A helical minibinder against the Hoylesella arginine repressor

The target is the arginine repressor from Hoylesella, or possibly one domain of it. Proteins of this family regulate the genes of arginine metabolism.

Target sequence: MGTRNRRIEALKTAIAQQELGSQEEILQAIAKRGFVVTQASLSRDLRLLRAVKVLGKNGRKVYELPDESSYKRVSQSRSTLEMPLTTGFESIHFSGNIAVIRTKPGYAASIAHHIDNSGVPEILGTIAGHDTIFALLTAGTMPAEAFKALTQIIPDLEQQ

Starting binder sequence: MTVAEKIDLMRATNERQPRNVARIKARGAEVTPEELRRFVRLYGLMMRRNRRILARLEREAAQ

In silico complex, binder last:
């Protein structure tokens, strides 16, 4: 509840927002957020969080948390193994400031509800069908910004 | 998903969406009038399709 809970949240945030390949890099990242811990404490926290090392963008291994799975483009489907098998997402395309999301039949409502409740500032709101979602982008939001934001809340989201 | 679950989700979706669209219209200054009109047109098309699909699922459940 107190300092440990805030430390764990800072740790989750740091790993989610940065490519960190060593415990020393993680220590520096959370120190920047105001948390100074020993490597022993960090190692215990990483084990508690079930942190794994995966291949990062530039070919080196970086830490990733299983429950933090934003979809990552790596040579292996590790992120896919950490995701719910029944998300139902199929594809996303942008037409102007409308995102068109295709889903398996029956899954559009739950995904759209998740988007609406996630507080994504890039998305003004959604409408859902049986297998299709239309998401309206807020004014001035570029498709790439919306895609990045949606990737954080829909684990299966990838470029078509 | 079972047919019954698909029906429940579609009914809940159809019930929720008028409020969601009303909320979007109330924030209309965050998009251009043309963008809002286009989105409302897409909403109408989606609702017609949703009603057709719901009717089909209801017939399947009655077999």

The site centers on the target strand running from L124 to A128, which offers both nonpolar side chains and exposed backbone. I98, F134 and L136 extend the nonpolar surface. Around it lie the S95–N97 segment, the G129–D131 loop, and a helix carrying A109, H113 and D116. The 63-residue binder lays two helices, joined by a short loop, across this site.

All structures and changes in binding described here come from computation, not measurement. Each variant is compared with its parent, the best design up to that point.

The M10->H variant shows poorer predicted binding. In the parent, M10 of the binder's first helix rests against target H130. With histidine there, the complex cannot be placed reliably, so the new contacts are unknown. A flexible, nonpolar chain may fit against the target's ring better than a stiffer, more polar one.

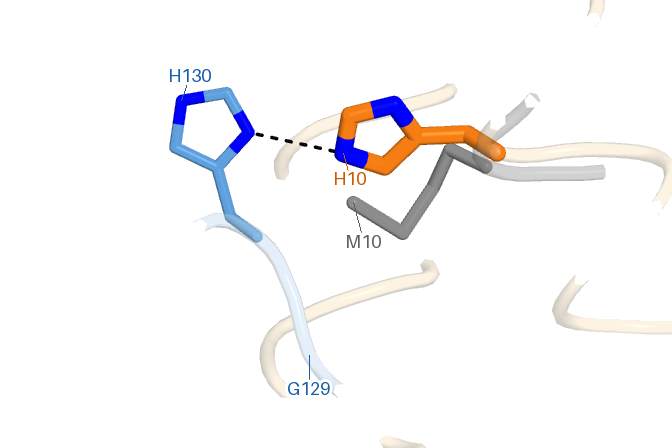
M10->H beside target G129 and H130, with the old side chain in gray, the new one in orange and target residues in blue. Dashes in these pictures mark polar contacts in a single prediction; some don't hold up in repeat predictions, and the text doesn't count them.

Between I24->A and the parent, the predicted advantage goes to the parent. Binder I24, later in the first helix, covers target L124 and G125, whereas alanine reaches only L124. Binder E30 also loses its packing against L124, and a new hydrogen bond from binder R16 to target H113 does not make up the difference. Glycine leaves room that a partner's side chain can fill, and alanine is probably too short to do so.

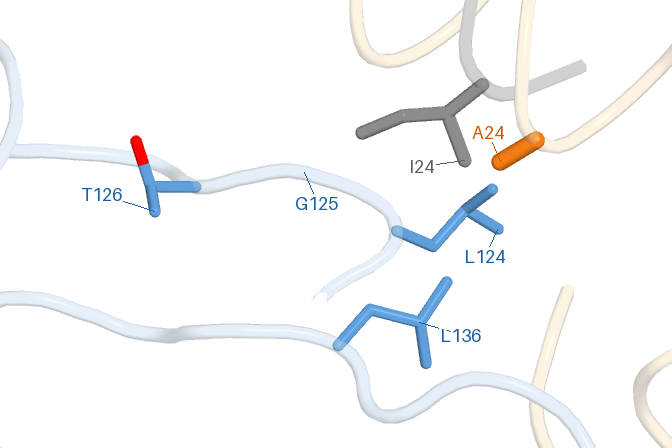
I24->A with target L124, G125, T126 and L136.

In the F39->L variant, the predicted interaction with the target is greatly weakened. F39, in the binder's second helix, sits amid target I98, T126, I127, F134 and L136. The leucine variant yields no dependable binding geometry. Since leucine is also hydrophobic, the result suggests that this patch needs the size and flat shape of the ring.

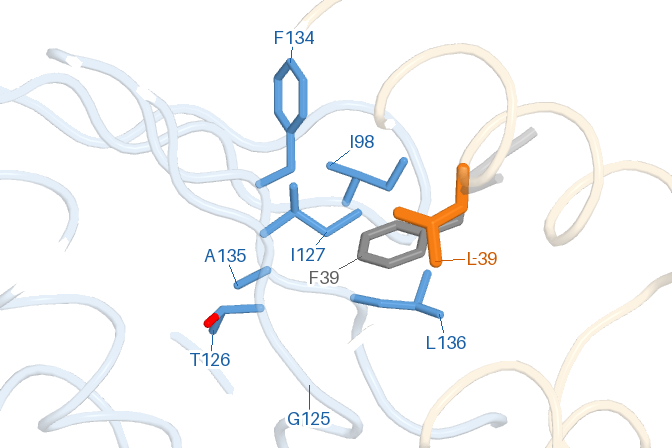
F39->L among target I98, I127, F134, L136 and their neighbors.

In the I24->S variant, recognition of the target is predicted to be poorer. Serine replaces the binder's contact with target L124 and G125 by a short, polar side chain, and the model of the complex is uncertain. Alanine and serine both remove nonpolar bulk, which is the likeliest common cause.

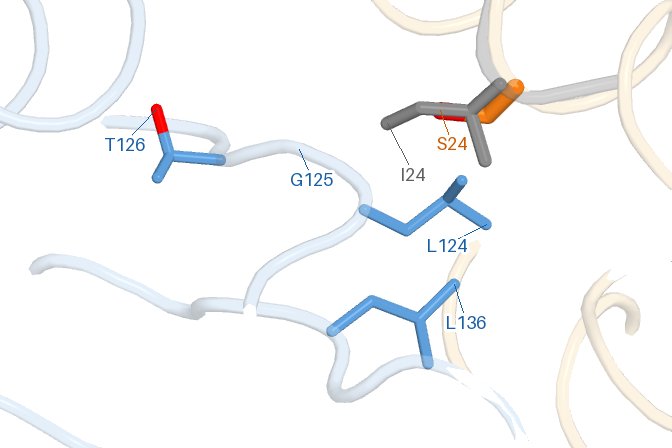
I24->S, laid onto the parent's pose, with target L124, G125, T126 and L136.

With I53->T, the modelled complex seems much more tightly bound. Position 53, toward the end of the binder's second helix, touches target H130 both before and after. Elsewhere, binder T13 loses contact with target A109, and binder N50 with target G129. A smaller, more polar residue may suit this histidine-bearing edge, but the contacts do not account for so large a gain. This variant becomes the parent.

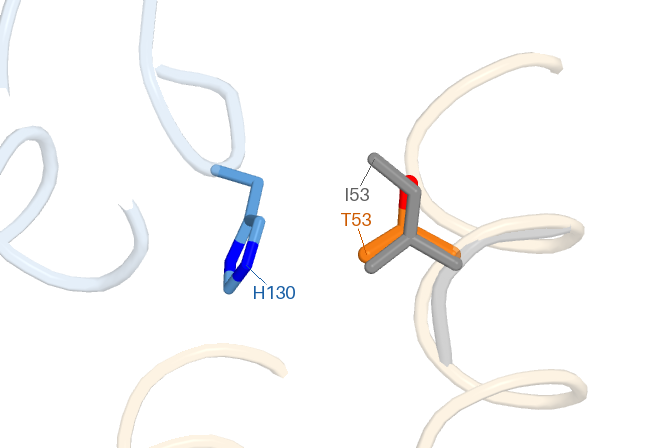
I53->T beside target H130.

The Q17->W variant shows far poorer predicted binding. Q17, in the middle of the binder's first helix, lies against target I127 and A128 and hydrogen-bonds to the backbone of A128. No reliable arrangement emerges with tryptophan. The large indole probably cannot fit where a slim amide approaches the strand.

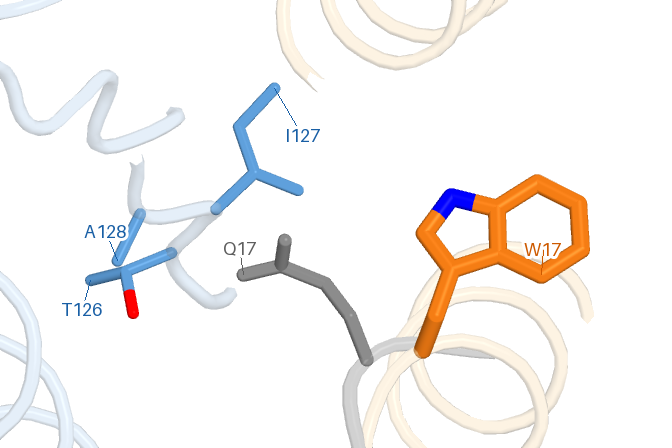
Q17->W, laid onto the parent's pose, with target T126, I127 and A128.

Set against the parent, Q17->F is at a large predicted disadvantage. Phenylalanine has no group that could keep the hydrogen bond to target A128, and the binder's placement is again uncertain. Despite the nonpolar I127 nearby, both aromatic results suggest that this spot calls for a compact backbone partner.

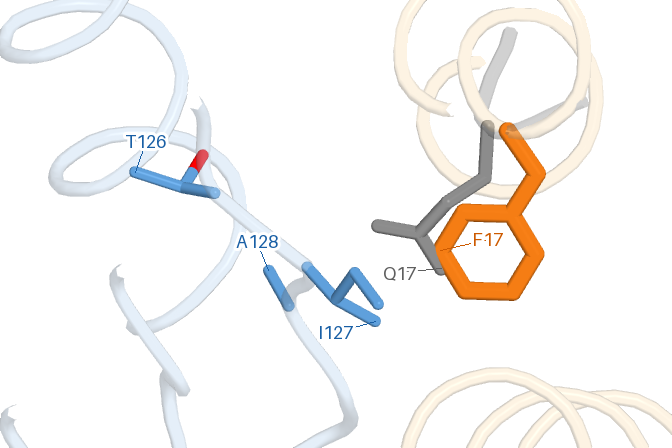
Q17->F with target T126, I127 and A128.

In the E35->N variant, the predicted interaction is essentially preserved. E35, near the start of the binder's second helix, touches and hydrogen-bonds to target N97. Asparagine keeps the contact without the bond, which implies that the bond is worth little, as is common where water competes for both partners. The parent is retained.

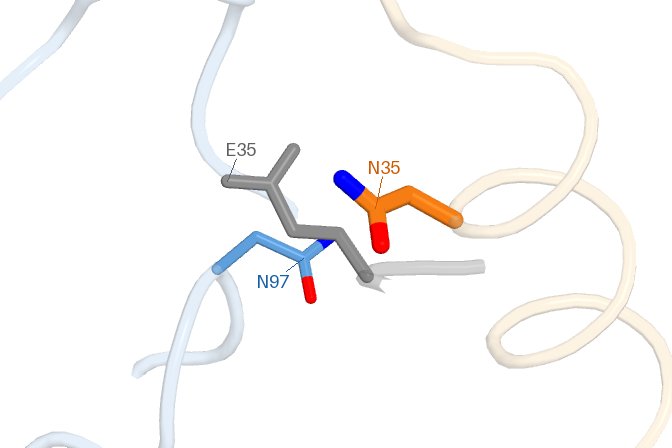
E35->N beside target N97.

In the E35->A variant, predicted recognition of the target is better. Alanine gives up the hydrogen bond and only grazes target N97 and L136, so new contacts hardly explain the gain. Nor does loss of charge alone, since asparagine brings no benefit. Alanine's small size and preference for helices may be what helps. The substitution joins I53->T in the parent.

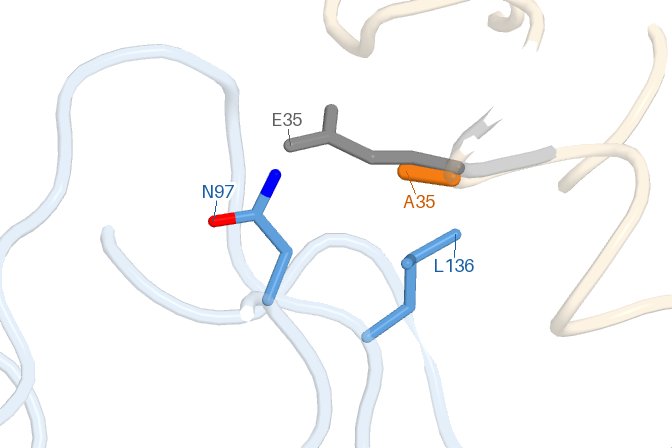
E35->A with target N97 and L136, the old binder laid onto the new pose.

With R38->E, the modelled complex seems about as tightly bound as before. R38, in the binder's second helix, hydrogen-bonds to the side chain and backbone of target S95 and lies against S95 and I98. Glutamate keeps only the I98 contact. Even with the charge reversed, little changes, so the bonds to S95 appear dispensable. The parent keeps its arginine.

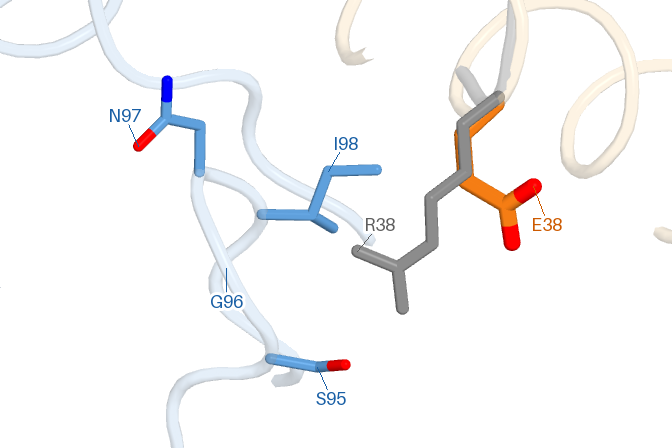
R38->E with target S95, G96, N97 and I98.

The A29->G variant shows essentially unchanged predicted binding. Position 29 lies at the end of the binder's first helix, and neither residue makes a lasting contact with the target. Glycine's extra flexibility seems to be tolerated there, but it is not carried forward.

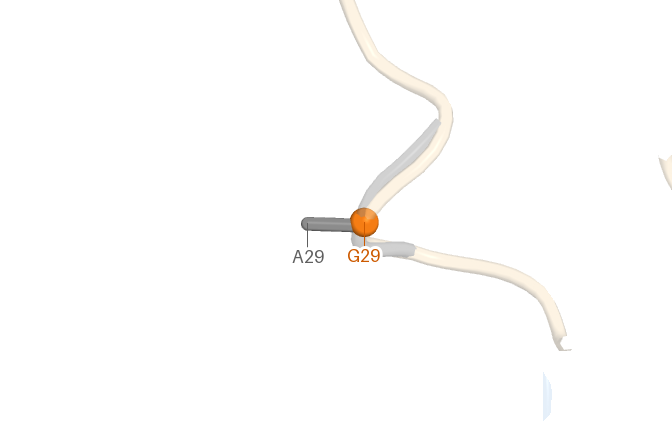
A29->G, with no target residue close enough to be drawn.

N20->A against the parent is close to a tie in predicted binding. Binder N20, in the first helix, hydrogen-bonds to target D116 and the backbone of T126, while alanine has no persistent contact. Binder Q17 gains packing against target A128, and binder V31 loses it against T138. The asparagine's bonds may only just repay the cost of shedding water. N20 stays in the parent.

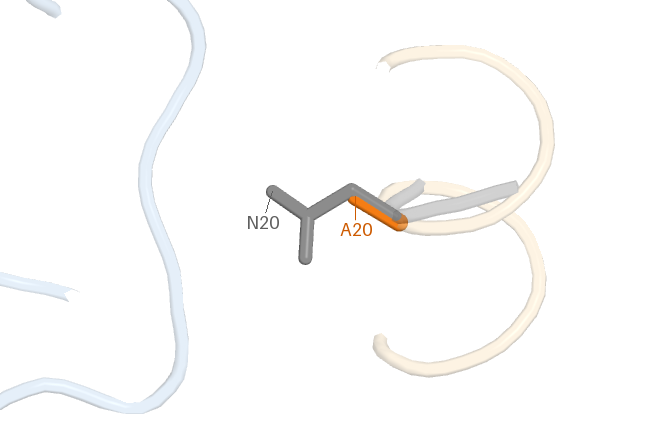
N20->A, the old binder laid onto the new pose, with no target residue close enough to be drawn.

In the F39->D variant, the predicted interaction is severely weakened. The parent's ring occupies the nonpolar patch around target I98, I127, F134 and L136, and with aspartate no trustworthy complex is obtained. Like leucine, aspartate lacks the ring, and it would also bring a charge into surroundings poorly able to stabilize one.

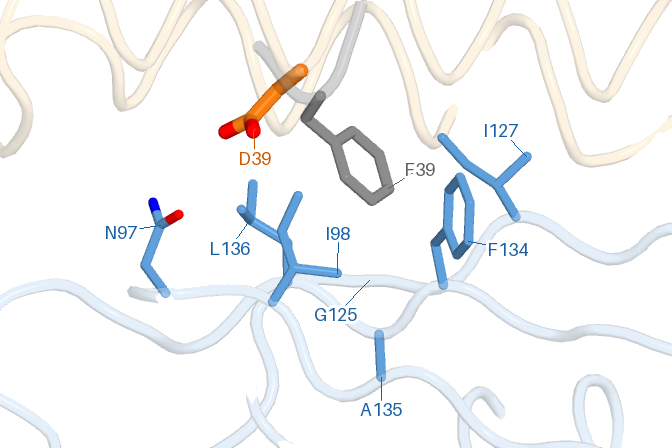
F39->D among target I98, I127, F134, L136 and their neighbors.

In the A12->R + R19->E + F39->Y variant, predicted recognition is far poorer. Binder positions 12 and 19, in the first helix, have no regular target contact before or after. Y39 hydrogen-bonds to the backbone of target T126 and still touches I127 and L136, but loses I98, F134 and A135. The binder shifts, with its M46 reaching target I127, its N20 losing the bond to D116 and its V31 leaving T138. The added hydroxyl may pull the ring out of place, although the effect cannot be separated from the two charge changes.

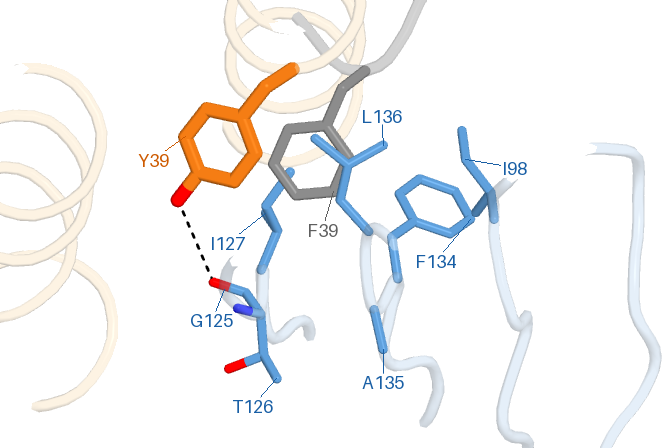
F39->Y among target I98, T126, I127, F134, L136 and their neighbors.

With N20->D, the modelled complex seems much more loosely bound. Aspartate makes neither of the bonds to target D116 and T126. Binder Q17 also loses its hold on target I127 and A128, and binder I24 comes away from L124. New hydrogen bonds from binder R16 to target Y71 and from binder R27 to the L124 backbone do not compensate, nor does contact between binder M46 and target I127. Because alanine drops the same N20 bonds harmlessly, the likely problem is a negative charge facing D116.

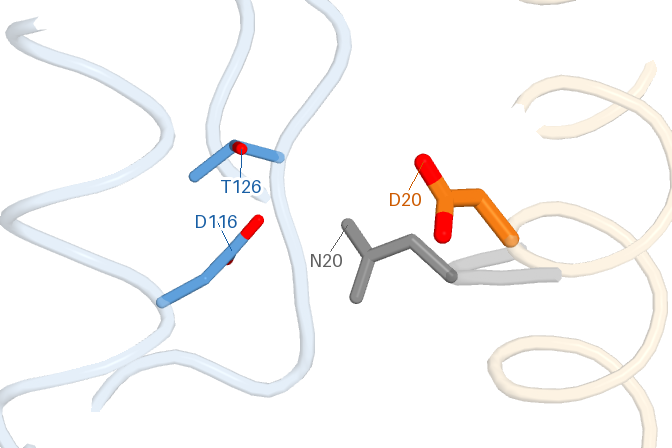
N20->D with target D116 and T126.

The E15->R + Q17->N + T32->P variant shows better predicted binding. Binder position 15, in the first helix, stays clear of the target. N17, though shorter than glutamine, keeps the contact with target I127 and the hydrogen bond to the A128 backbone. In the binder's loop, T32 only brushes target N97, whereas P32 rests against A139 and may stiffen the turn. Binder L9 also gains contact with target A109. No single substitution can be given the credit, and all three pass into the parent.

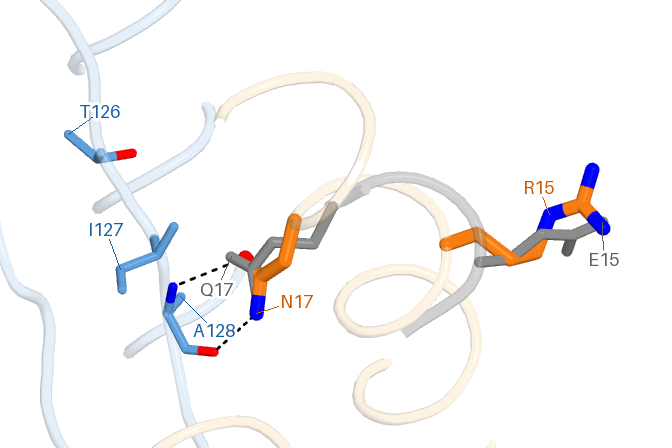
Q17->N and E15->R with target T126, I127 and A128.

Between M46->F and the parent, predicted binding favors the parent. M46, in the binder's second helix, fits against target A128, G129, T132 and F134. Phenylalanine keeps these contacts and adds I127, yet touching more of the target does not help. Methionine can bend to follow a surface, and the rigid ring may fit this one less comfortably.

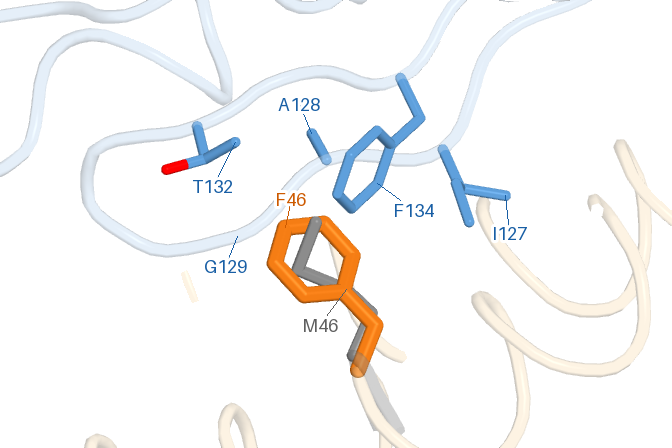
M46->F with target I127, A128, G129, T132 and F134.

In the L57->V variant, the predicted interaction is largely preserved. L57, late in the binder's second helix, just reaches target H130, and valine falls short of it. Binder T13 and M46 gain contact with target A109 and I127, respectively. Binder M1 leaves target G106 and Y107, and binder K6 leaves H130. These rearrangements appear to matter little overall, and the parent stands.

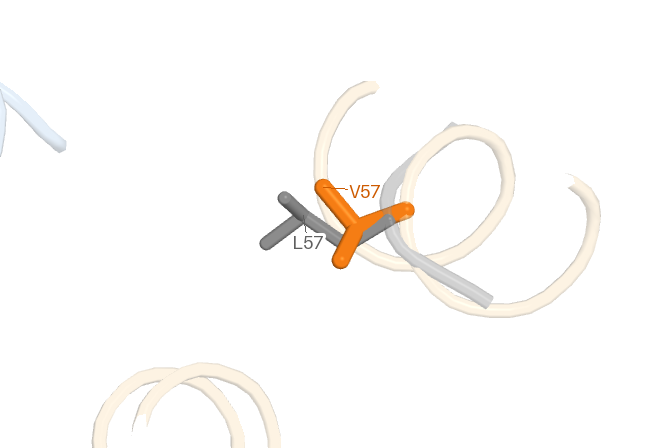
L57->V, the old binder laid onto the new pose, with no target residue close enough to be drawn.

The best design overall carries E15->R + Q17->N + T32->P + E35->A + I53->T. It is predicted to bind far better than the starting design, and its interface is modelled with confidence.

Final binder sequence: MTVAEKIDLMRATNRRNPRNVARIKARGAEVPPEALRRFVRLYGLMMRRNRRTLARLEREAAQ

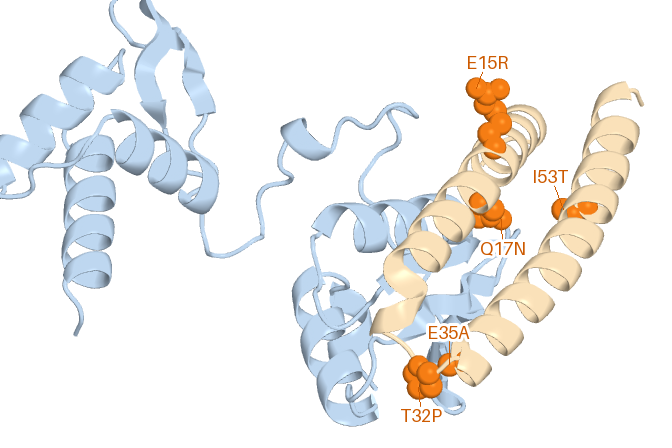
The whole final complex, with the target in pale blue, the binder in pale orange and the side chains that differ from the start as orange spheres.

For this target, the predictions favor a closely fitted nonpolar center. The binder needs phenylalanine at 39 against target I98, I127, F134 and L136, a bulky aliphatic residue such as isoleucine at 24 over L124 and G125, and flexible methionines at 46 and 10 on either side of the G129–H130 loop. Binder position 17 is best served by an amide, glutamine or asparagine, that bonds to the target's A128 backbone.

At the edges, the predictions favor smaller residues at two binder positions, threonine at 53 beside target H130 and alanine at 35 beside N97. Proline at 32 and arginine at 15 are supported only in combination with N17. Hydrogen bonds from binder positions 20, 35 and 38 appear expendable, and positions 29 and 57 tolerate the smaller residues tried.

The changes to avoid, by the same predictions, are replacing F39, shrinking I24, placing aromatic rings at 17 or 46 or histidine at 10, and setting a negative charge at binder position 20 opposite target D116.